Fitting a nanobody to an exposed loop on a Bauldia monooxygenase

An exposed loop is an awkward thing to grip. Its nonpolar side chains need cover from water, while any backbone polar groups buried along with them need new partners. The site here, on a monooxygenase from Bauldia sp., combines a loop of leucines, proline and glycine with a neighboring helix that carries a positively charged lysine. The binder is a nanobody of 118 residues. All structures and binding outcomes below come from computation, and none has been measured.

Target sequence: MRQTICFTIPLLPGATDVDRDEMLACWRGDRATQHRASRARHGITREATWIQQTPMGDVAIVLLESDDLAASLSGIAASDEPFDAWFRSHVKTVHGVDLAAGMHLPEQILDYAA

Starting nanobody: QVQLQESGGGLVQAGGSLRLSCAASGTDFSTKVAGWYRQAPGKEREFVATITSDGGTNYADSVKGRFTISRDNAKNTVYLQMNSLKPEDTAVYYCAVFEYGGYLIAYWGQGTQVTVSS

In silico complex, binder last:
């Protein structure tokens, strides 16, 4: 059963360019093969990230899909794989968040599909 | 109550060096991201550097290779070593500490003036 989550995570002031550059490297650059392998390893079937500027600072908007999001997120949080360790470190650098400590996830309140 | 106190600012000639310090109280500094930001007159505050609890760093392009952020968790203190200073570095430098508990909380110091003469 496919699960979808979409959430925001604030960027530390000044971290936006680093996050953009590193996420582009994961998407279309020299981290792309490692990123795809990581997401397949953890059962993530879709990942998208946007950056939105707001009056209170920049935020990343993250969409993830998986047949078991809890397993996917706990796998990324605990993984010893070099890319996964790098990814947790990147998140700490740009958001100040330790993924190993977990996150509060949003409640879905509408799901319309044509 | 979280309090941040900057020190080490002053007047320096271009090419010189300064070391800024920021002492934190009222928080467990060792678990938080700390950073330095600066604001020149008539301009918006801009990012200079951050350091994570485990020592990861991020720098603005304008200061890379010249500035070094570091922390001493035993002293609850973050530092900014500024080398090869330029007149463009003239600003009030602010220390920040960030706390994340579902949303981002930022604590700011009062600032220390750095003036780089040509």
């Amino acid at each position: 059963m496919r699960q979808t989550i979409c959430f925001t995570i604030p960027l530390l002031p000044g971290a936006t360019d680093v996050d953009r550059d590193e996420m582009l490297a994961c998407w279309r650059g020299d981290r792309a093969t490692q990123h795809r392998a990581s997401r397949a390893r953890h059962g993530i079937t879709r990942e998208a990230t946007w950056i939105q500027q707001t009056p209170m600072g920049d935020v990343a908007i993250v969409l993830l899909e998986s047949d078991d999001l809890a397993a996917s997120l706990s796998g990324i949080a605990a993984s010893d794989e070099p890319f996964d360790a790098w990814f947790r470190s990147h998140v700490k650098t740009v958001h100040g968040v330790d993924l190993a400590a977990g996150m509060h996830l949003p409640e879905q309140i509408l799901d319309y599909a044509a | 109550q979280v309090q941040l106190q900057e020190s080490g600012g002053g007047l320096v000639q271009a090419g010189g060096s300064l070391r800024l310090s920021c002492a934190a109280s009222g928080t467990d500094f060792s678990t938080k991201v700390a950073g330095w930001y600066r604001q020149a007159p008539g301009k918006e505050r801009e990012f200079v550097a951050t350091i994570t609890s485990d020592g990861g760093t991020n720098y603005a392009d304008s200061v890379k290779g010249r500035f070094t952020i570091s922390r001493d968790n035993a002293k609850n203190t973050v530092y900014l070593q500024m080398n090869s200073l330029k007149p463009e570095d003239t600003a009030v430098y602010y220390c920040a500490v960030f706390e994340y508990g579902g949303y981002l909380i930022a604590y700011w110091g009062q600032g220390t003036q750095v003036t780089v003469s040509s």

Residues are numbered sequentially along each chain, without an antibody numbering scheme. In the starting model, the binder's V33 in CDR1 and F98, Y100 and L104 in CDR3 cover the target's P10, L12, P13 and V97. From the framework, Y37 lies against target P13 and hydrogen bonds to its backbone, while F47 rests on target G14. In CDR2, T52 meets target K92 and T93, and D54 forms a salt bridge with K92. Every substitution is made in the binder, and each design is compared with the template, meaning the best design so far.

The first design is S53G+L104F. S53 in CDR2 only grazes target K92, while L104 in CDR3 sits against target P10 and L12. The result is a predicted loss, and the starting template stays. The variant has no reliable pose. Glycine may loosen CDR2, or phenylalanine may fit poorly where leucine sat, but the pair cannot separate these possibilities.

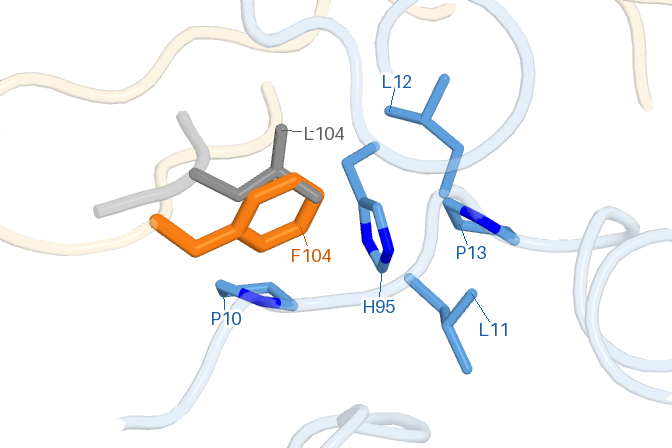
L104F beside target P10, L11, L12, P13 and H95, with the old side chain in gray, the new one in orange and target residues in blue. Here and below, any dashes link polar atoms that lie close in one sampled model; some don't hold up in repeat predictions, and the text doesn't count them.

S53D changes that same serine, at the fringe of target K92, by itself. It brings a large predicted gain and becomes the template. D53 forms a salt bridge with K92, so the likely reason is charge complementarity: a carboxylate offers the lysine a stronger attraction than a neutral hydroxyl can.

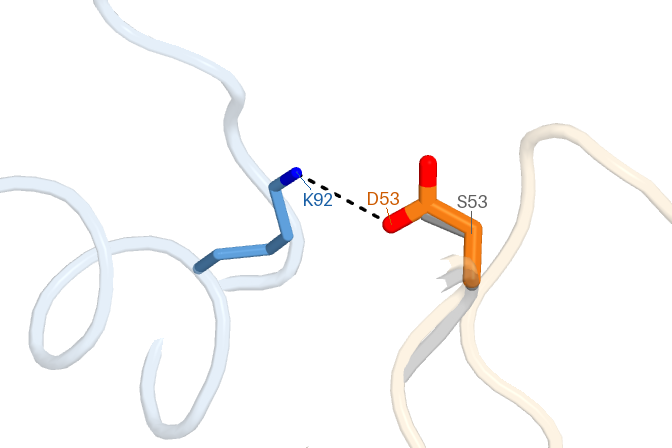
S53D with target K92.

D54W+L104M replaces the neighboring CDR2 aspartate, also paired with target K92, and the leucine over target P10 and L12. The combination is predicted to be very harmful and is dropped. No dependable pose emerges. Tryptophan trades a charge for considerable bulk, and methionine is more flexible than leucine, so either could be responsible.

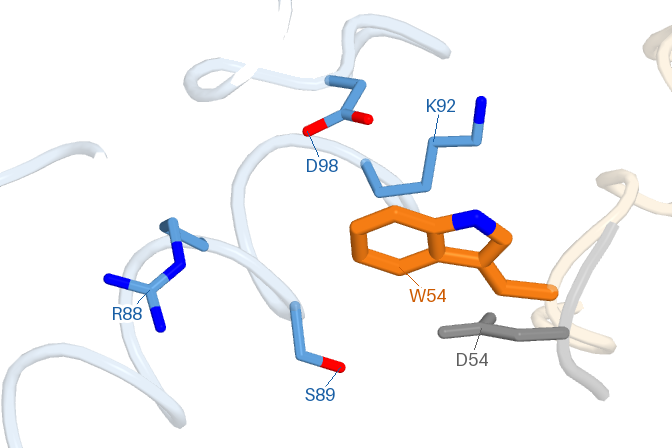
D54W with target R88, S89, K92 and D98.

In N58L+G101I, the CDR2 asparagine makes only glancing contact with target G14, A15, V18 and T93, and the CDR3 glycine has no consistent contact. This pair gives a predicted gain and is carried forward. L58 settles against A15, V18 and T93, D53 now packs against K92, and I101 finds no steady partner. Leucine plausibly suits the methyl groups of this target patch better than an amide does, although an indirect contribution from I101 cannot be excluded.

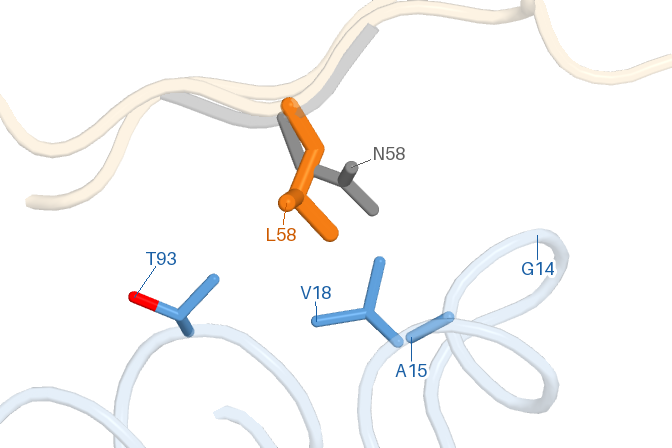
N58L with target G14, A15, V18 and T93.

Next comes V33I+D54A. V33 in CDR1 rests on target L12, and D54 by now only brushes target K92. A predicted loss leaves the template unchanged. I33 reaches K92 and G96 as well as L12, but A54 has no lasting contact and D53 loses its packing against K92. The larger isoleucine may disturb the arrangement around the lysine, or the missing charge may matter. Touching more of the target does not guarantee a better model.

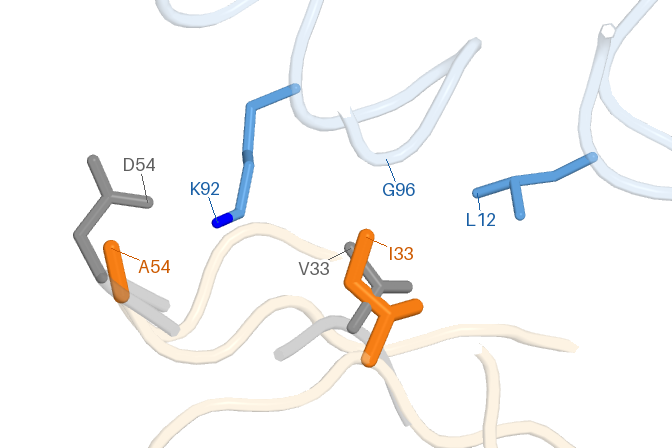
V33I+D54A with target L12, K92 and G96.

D54Q+Y100M changes the same marginal aspartate near target K92, together with the CDR3 tyrosine lying on target P10 and V97. The design is predicted to be helpful, and both substitutions enter the template. M100 keeps the tyrosine's partners, while Q54 makes no steady contact. Around K92, the binder's T31 gains a backbone hydrogen bond and V33 gains packing, as D53 gives up its own packing. This rearrangement may explain the benefit, but neither substitution can be credited alone. A charge at position 54 appears dispensable in this setting.

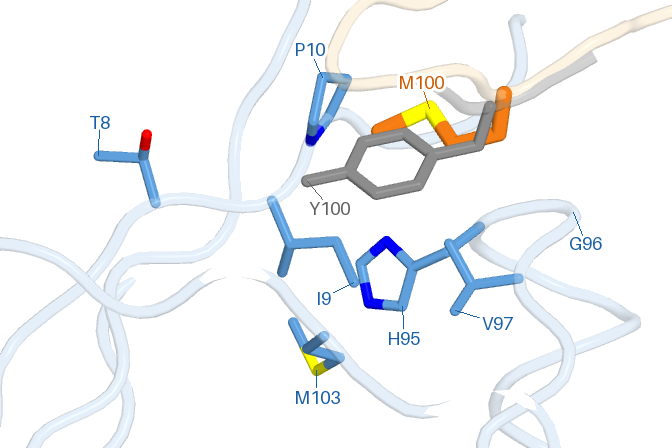
Y100M with target T8, I9, P10, H95, G96, V97 and M103.

D53G removes the side chain of the CDR2 aspartate, which in this template touches target K92 only lightly. The predicted loss is large, so D53 stays. The variant cannot be placed with confidence. So faint a contact does not explain the effect, but the aspartate may attract the lysine from a distance or help hold the shape of CDR2.

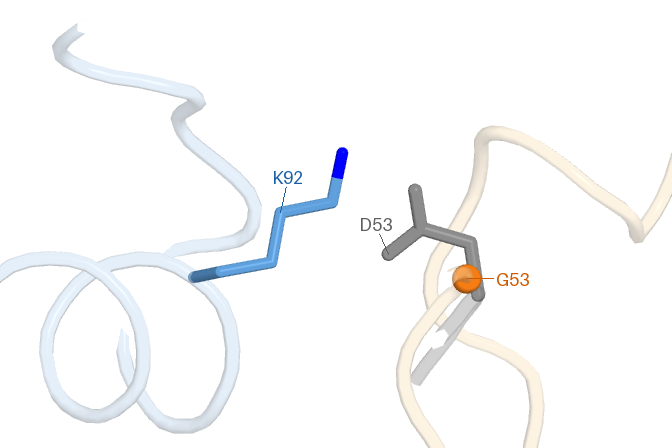
D53G with target K92.

L58Q+L104W alters two leucines, one in CDR2 against target A15, V18 and T93, the other in CDR3 against target P10 and L12. Together they are predicted to be very harmful and are set aside. The model offers no trustworthy pose. Glutamine brings a polar amide to a largely nonpolar patch and tryptophan needs much more room, so both are plausible causes.

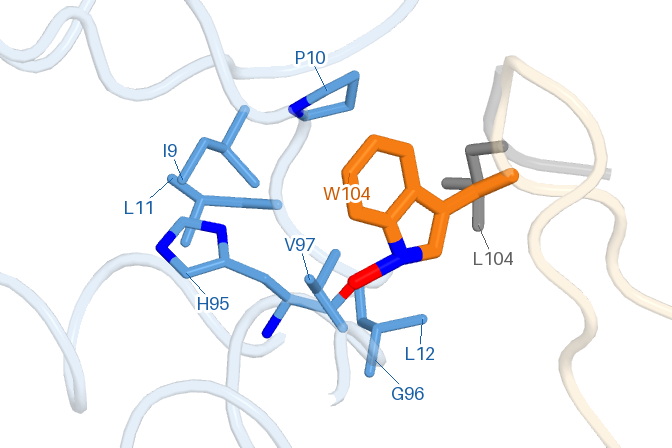
L104W with target I9, P10, L11, L12, H95, G96 and V97.

D53I puts a branched hydrocarbon in place of the aspartate at the edge of target K92. It produces a large predicted loss and is not kept. Again the pose is uncertain. Aspartate has now outperformed serine, glycine and isoleucine here, which suggests that its carboxylate matters more than simply filling the space.

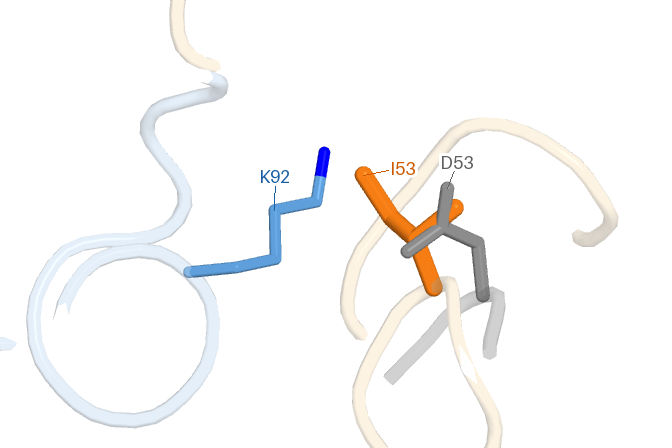
D53I with target K92, the variant overlaid on the template's pose.

L58R+M100Y replaces the leucine on target A15, V18 and T93 and returns tyrosine to the position over target P10 and V97. The outcome is a large predicted loss, and the template holds. R58 keeps the leucine's partners and adds a hydrogen bond to the backbone of target G14, while Y100 still meets P10 and V97. One hydrogen bond may not repay the cost of drawing a charged group out of water, though the tyrosine could share the blame.

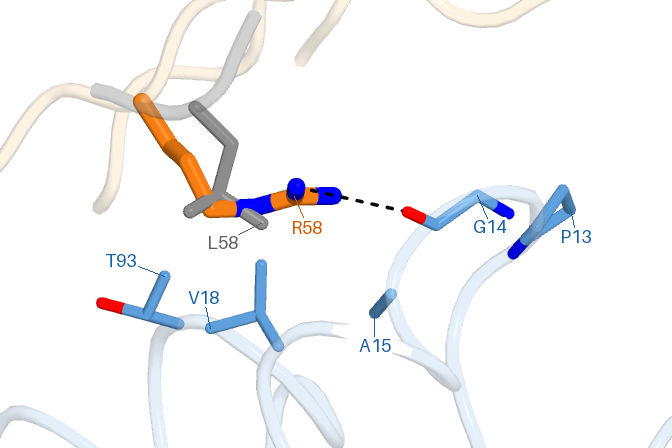
L58R with target P13, G14, A15, V18 and T93.

L104W now appears alone, replacing the CDR3 leucine that covers target P10 and L12. It is predicted to be very harmful, and leucine remains. No convincing pose is found, perhaps because the indole is too large to sit beside the target loop. This substitution could account for the earlier L58Q+L104W result by itself, so that design says little about glutamine.

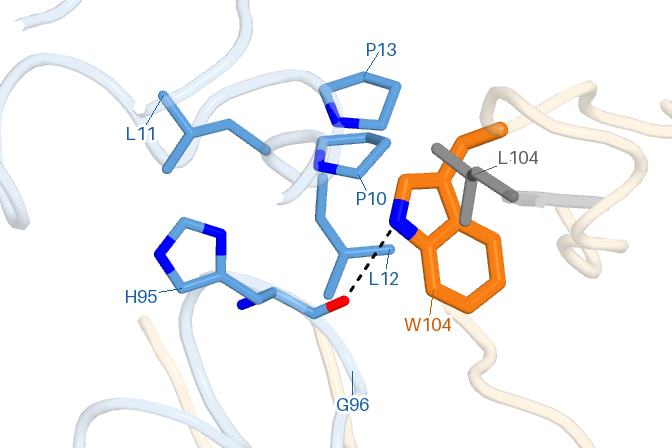
L104W with target P10, L11, L12, P13, H95 and G96.

M100F exchanges the CDR3 methionine on target P10 and V97 for an aromatic ring. The substitution is predicted to be harmless, but with no clear advantage the template keeps methionine. F100 contacts the same residues. This patch seems to accept nonpolar cover in more than one shape.

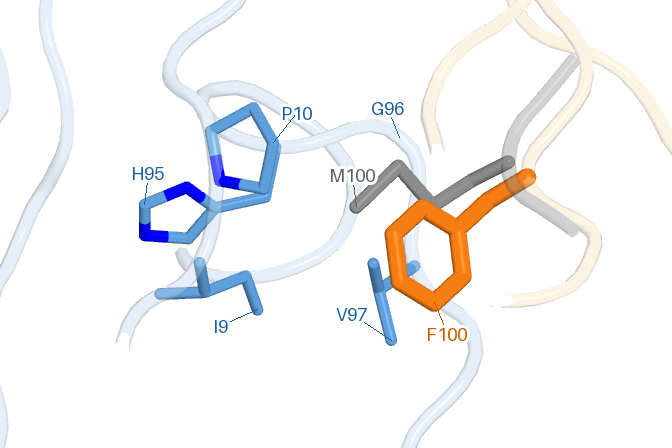
M100F with target I9, P10, H95, G96 and V97.

F98T+L104Q makes two CDR3 positions polar. F98 lies across target L12 and P13, and L104 across target P10 and L12. A large predicted loss follows, and neither is adopted. The binder shifts: T98 retains only L12, and M100 leaves P10 and V97. Q104 hydrogen bonds to the backbone of target M56, while the binder's Y103 moves onto target P10, M56 and V59. These new contacts apparently cannot replace the nonpolar cluster that seated CDR3.

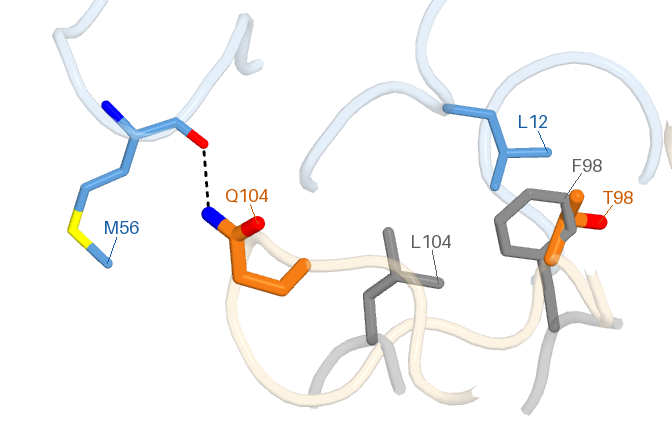
F98T+L104Q with target L12 and M56, the template overlaid on the variant's pose.

L58A shortens the CDR2 leucine that spans target A15, V18 and T93 to a methyl group. The design shows a large predicted loss and is discarded. Its pose is unreliable. Alanine is nonpolar but probably too short to cover the patch, and this single substitution shows how much the modelled complex depends on position 58.

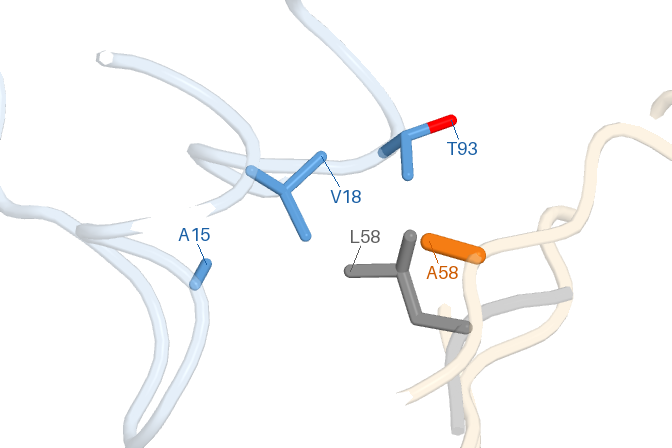
L58A with target A15, V18 and T93.

L104F revisits the leucine on target P10 and L12, this time with no accompanying change. It is predicted to be harmful, though less so than tryptophan, and the template stands. F104 keeps both partners, so the contacts alone do not explain the decline. The trend from leucine through phenylalanine to tryptophan suggests limited room.

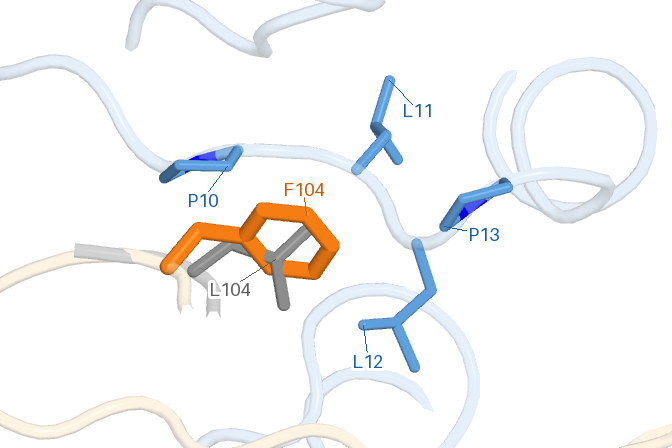
L104F with target P10, L11, L12 and P13.

F98L swaps the CDR3 ring over target L12 and P13 for an aliphatic side chain. Here the predicted loss is large, and phenylalanine is retained. L98 keeps L12 but loses P13. The binder's L104 moves from P10 and L12 to P13, and V33 loses target K92. The ring likely both covers the proline and keeps neighboring side chains in register.

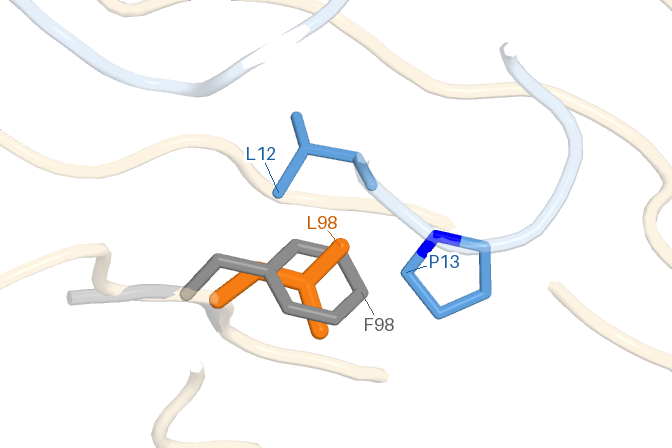
F98L with target L12 and P13.

F98W offers a larger ring at the same position on target L12 and P13. This too is predicted to be very harmful and is left behind. W98 touches both residues, so no missing contact accounts for the result. Taken with leucine, it suggests a space closely matched to the size and shape of phenylalanine.

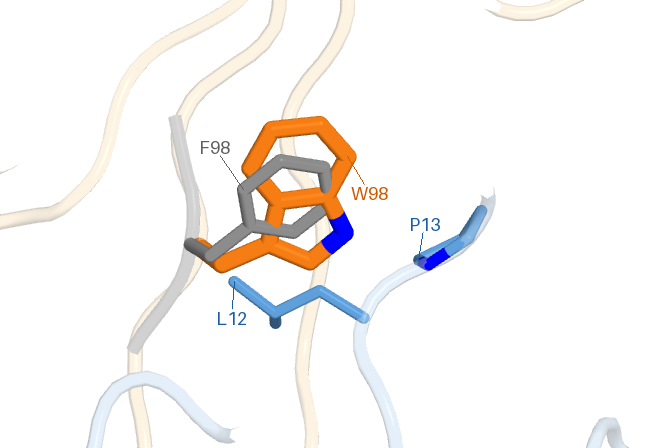
F98W with target L12 and P13.

L58I moves the branch point of the side chain on target A15, V18 and T93. Predicted binding is essentially unchanged, and leucine stays in the template. I58 reaches the same partners. Given the alanine result, sufficient nonpolar bulk seems to matter more here than exact branching.

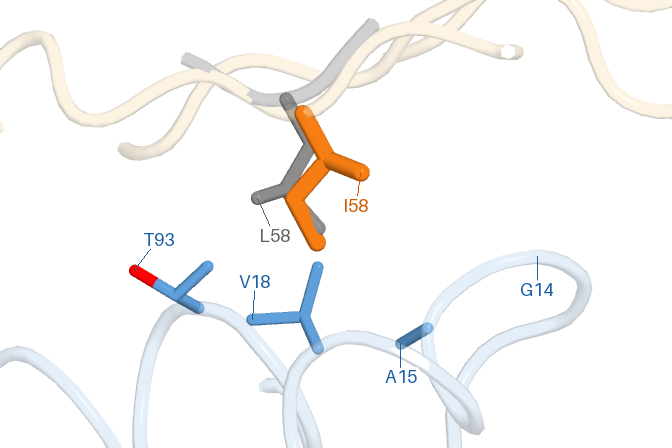
L58I with target G14, A15, V18 and T93.

T52I replaces the CDR2 threonine that lies against target K92 and T93. It gives a large predicted loss and is not carried forward. I52 keeps both contacts, leaving the cause unclear. The extra bulk may crowd the target helix, or the threonine hydroxyl may support the conformation of CDR2.

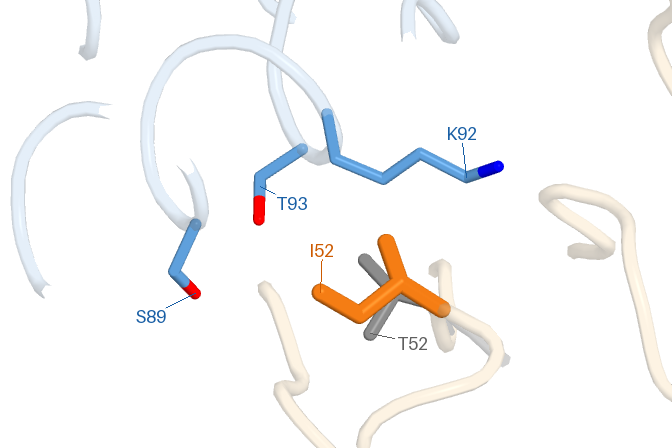
T52I with target S89, K92 and T93.

The best design overall is the template established by D54Q+Y100M, which carries S53D+D54Q+N58L+Y100M+G101I. It has a confidently modelled interface and a large predicted gain over the starting nanobody.

Final nanobody: QVQLQESGGGLVQAGGSLRLSCAASGTDFSTKVAGWYRQAPGKEREFVATITDQGGTLYADSVKGRFTISRDNAKNTVYLQMNSLKPEDTAVYYCAVFEMIGYLIAYWGQGTQVTVSS

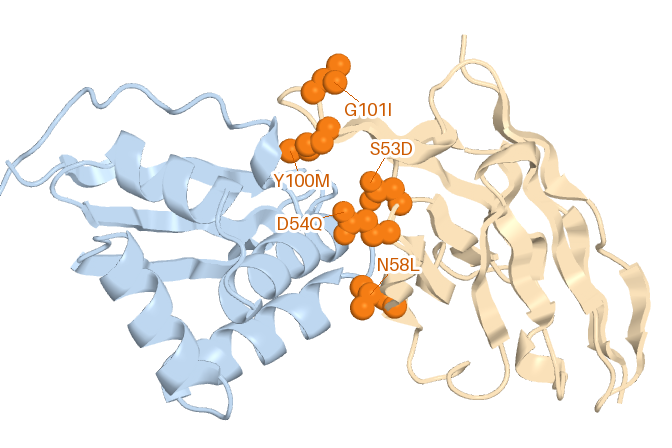
The final complex, with the target in pale blue, the binder in pale orange and side chains that differ from the start as orange spheres.

For this target, the predictions favor closely fitted nonpolar cover over P10, L12 and P13. That means phenylalanine at binder position 98 and leucine at 104, with methionine or phenylalanine at 100 reaching target V97. The target patch of A15, V18 and T93 is best served by leucine or isoleucine at binder position 58. Framework Y37 and F47 hold the target's P13 and G14 in the final model, although neither was varied.

Around target K92, the predictions favor aspartate at binder position 53, even when its direct contact is faint, and threonine at 52. The binder's V33 and the backbone of T31 complete that region, while Q54 and I101 have no steady contacts and no individually established benefit. The changes to avoid are larger rings at 98 or 104, smaller side chains at 98 or 58, loss of the carboxylate at 53 and isoleucine at 52. Polar or charged replacements on the nonpolar patches also look unfavorable, even when they add a hydrogen bond, although they were tried only in combinations.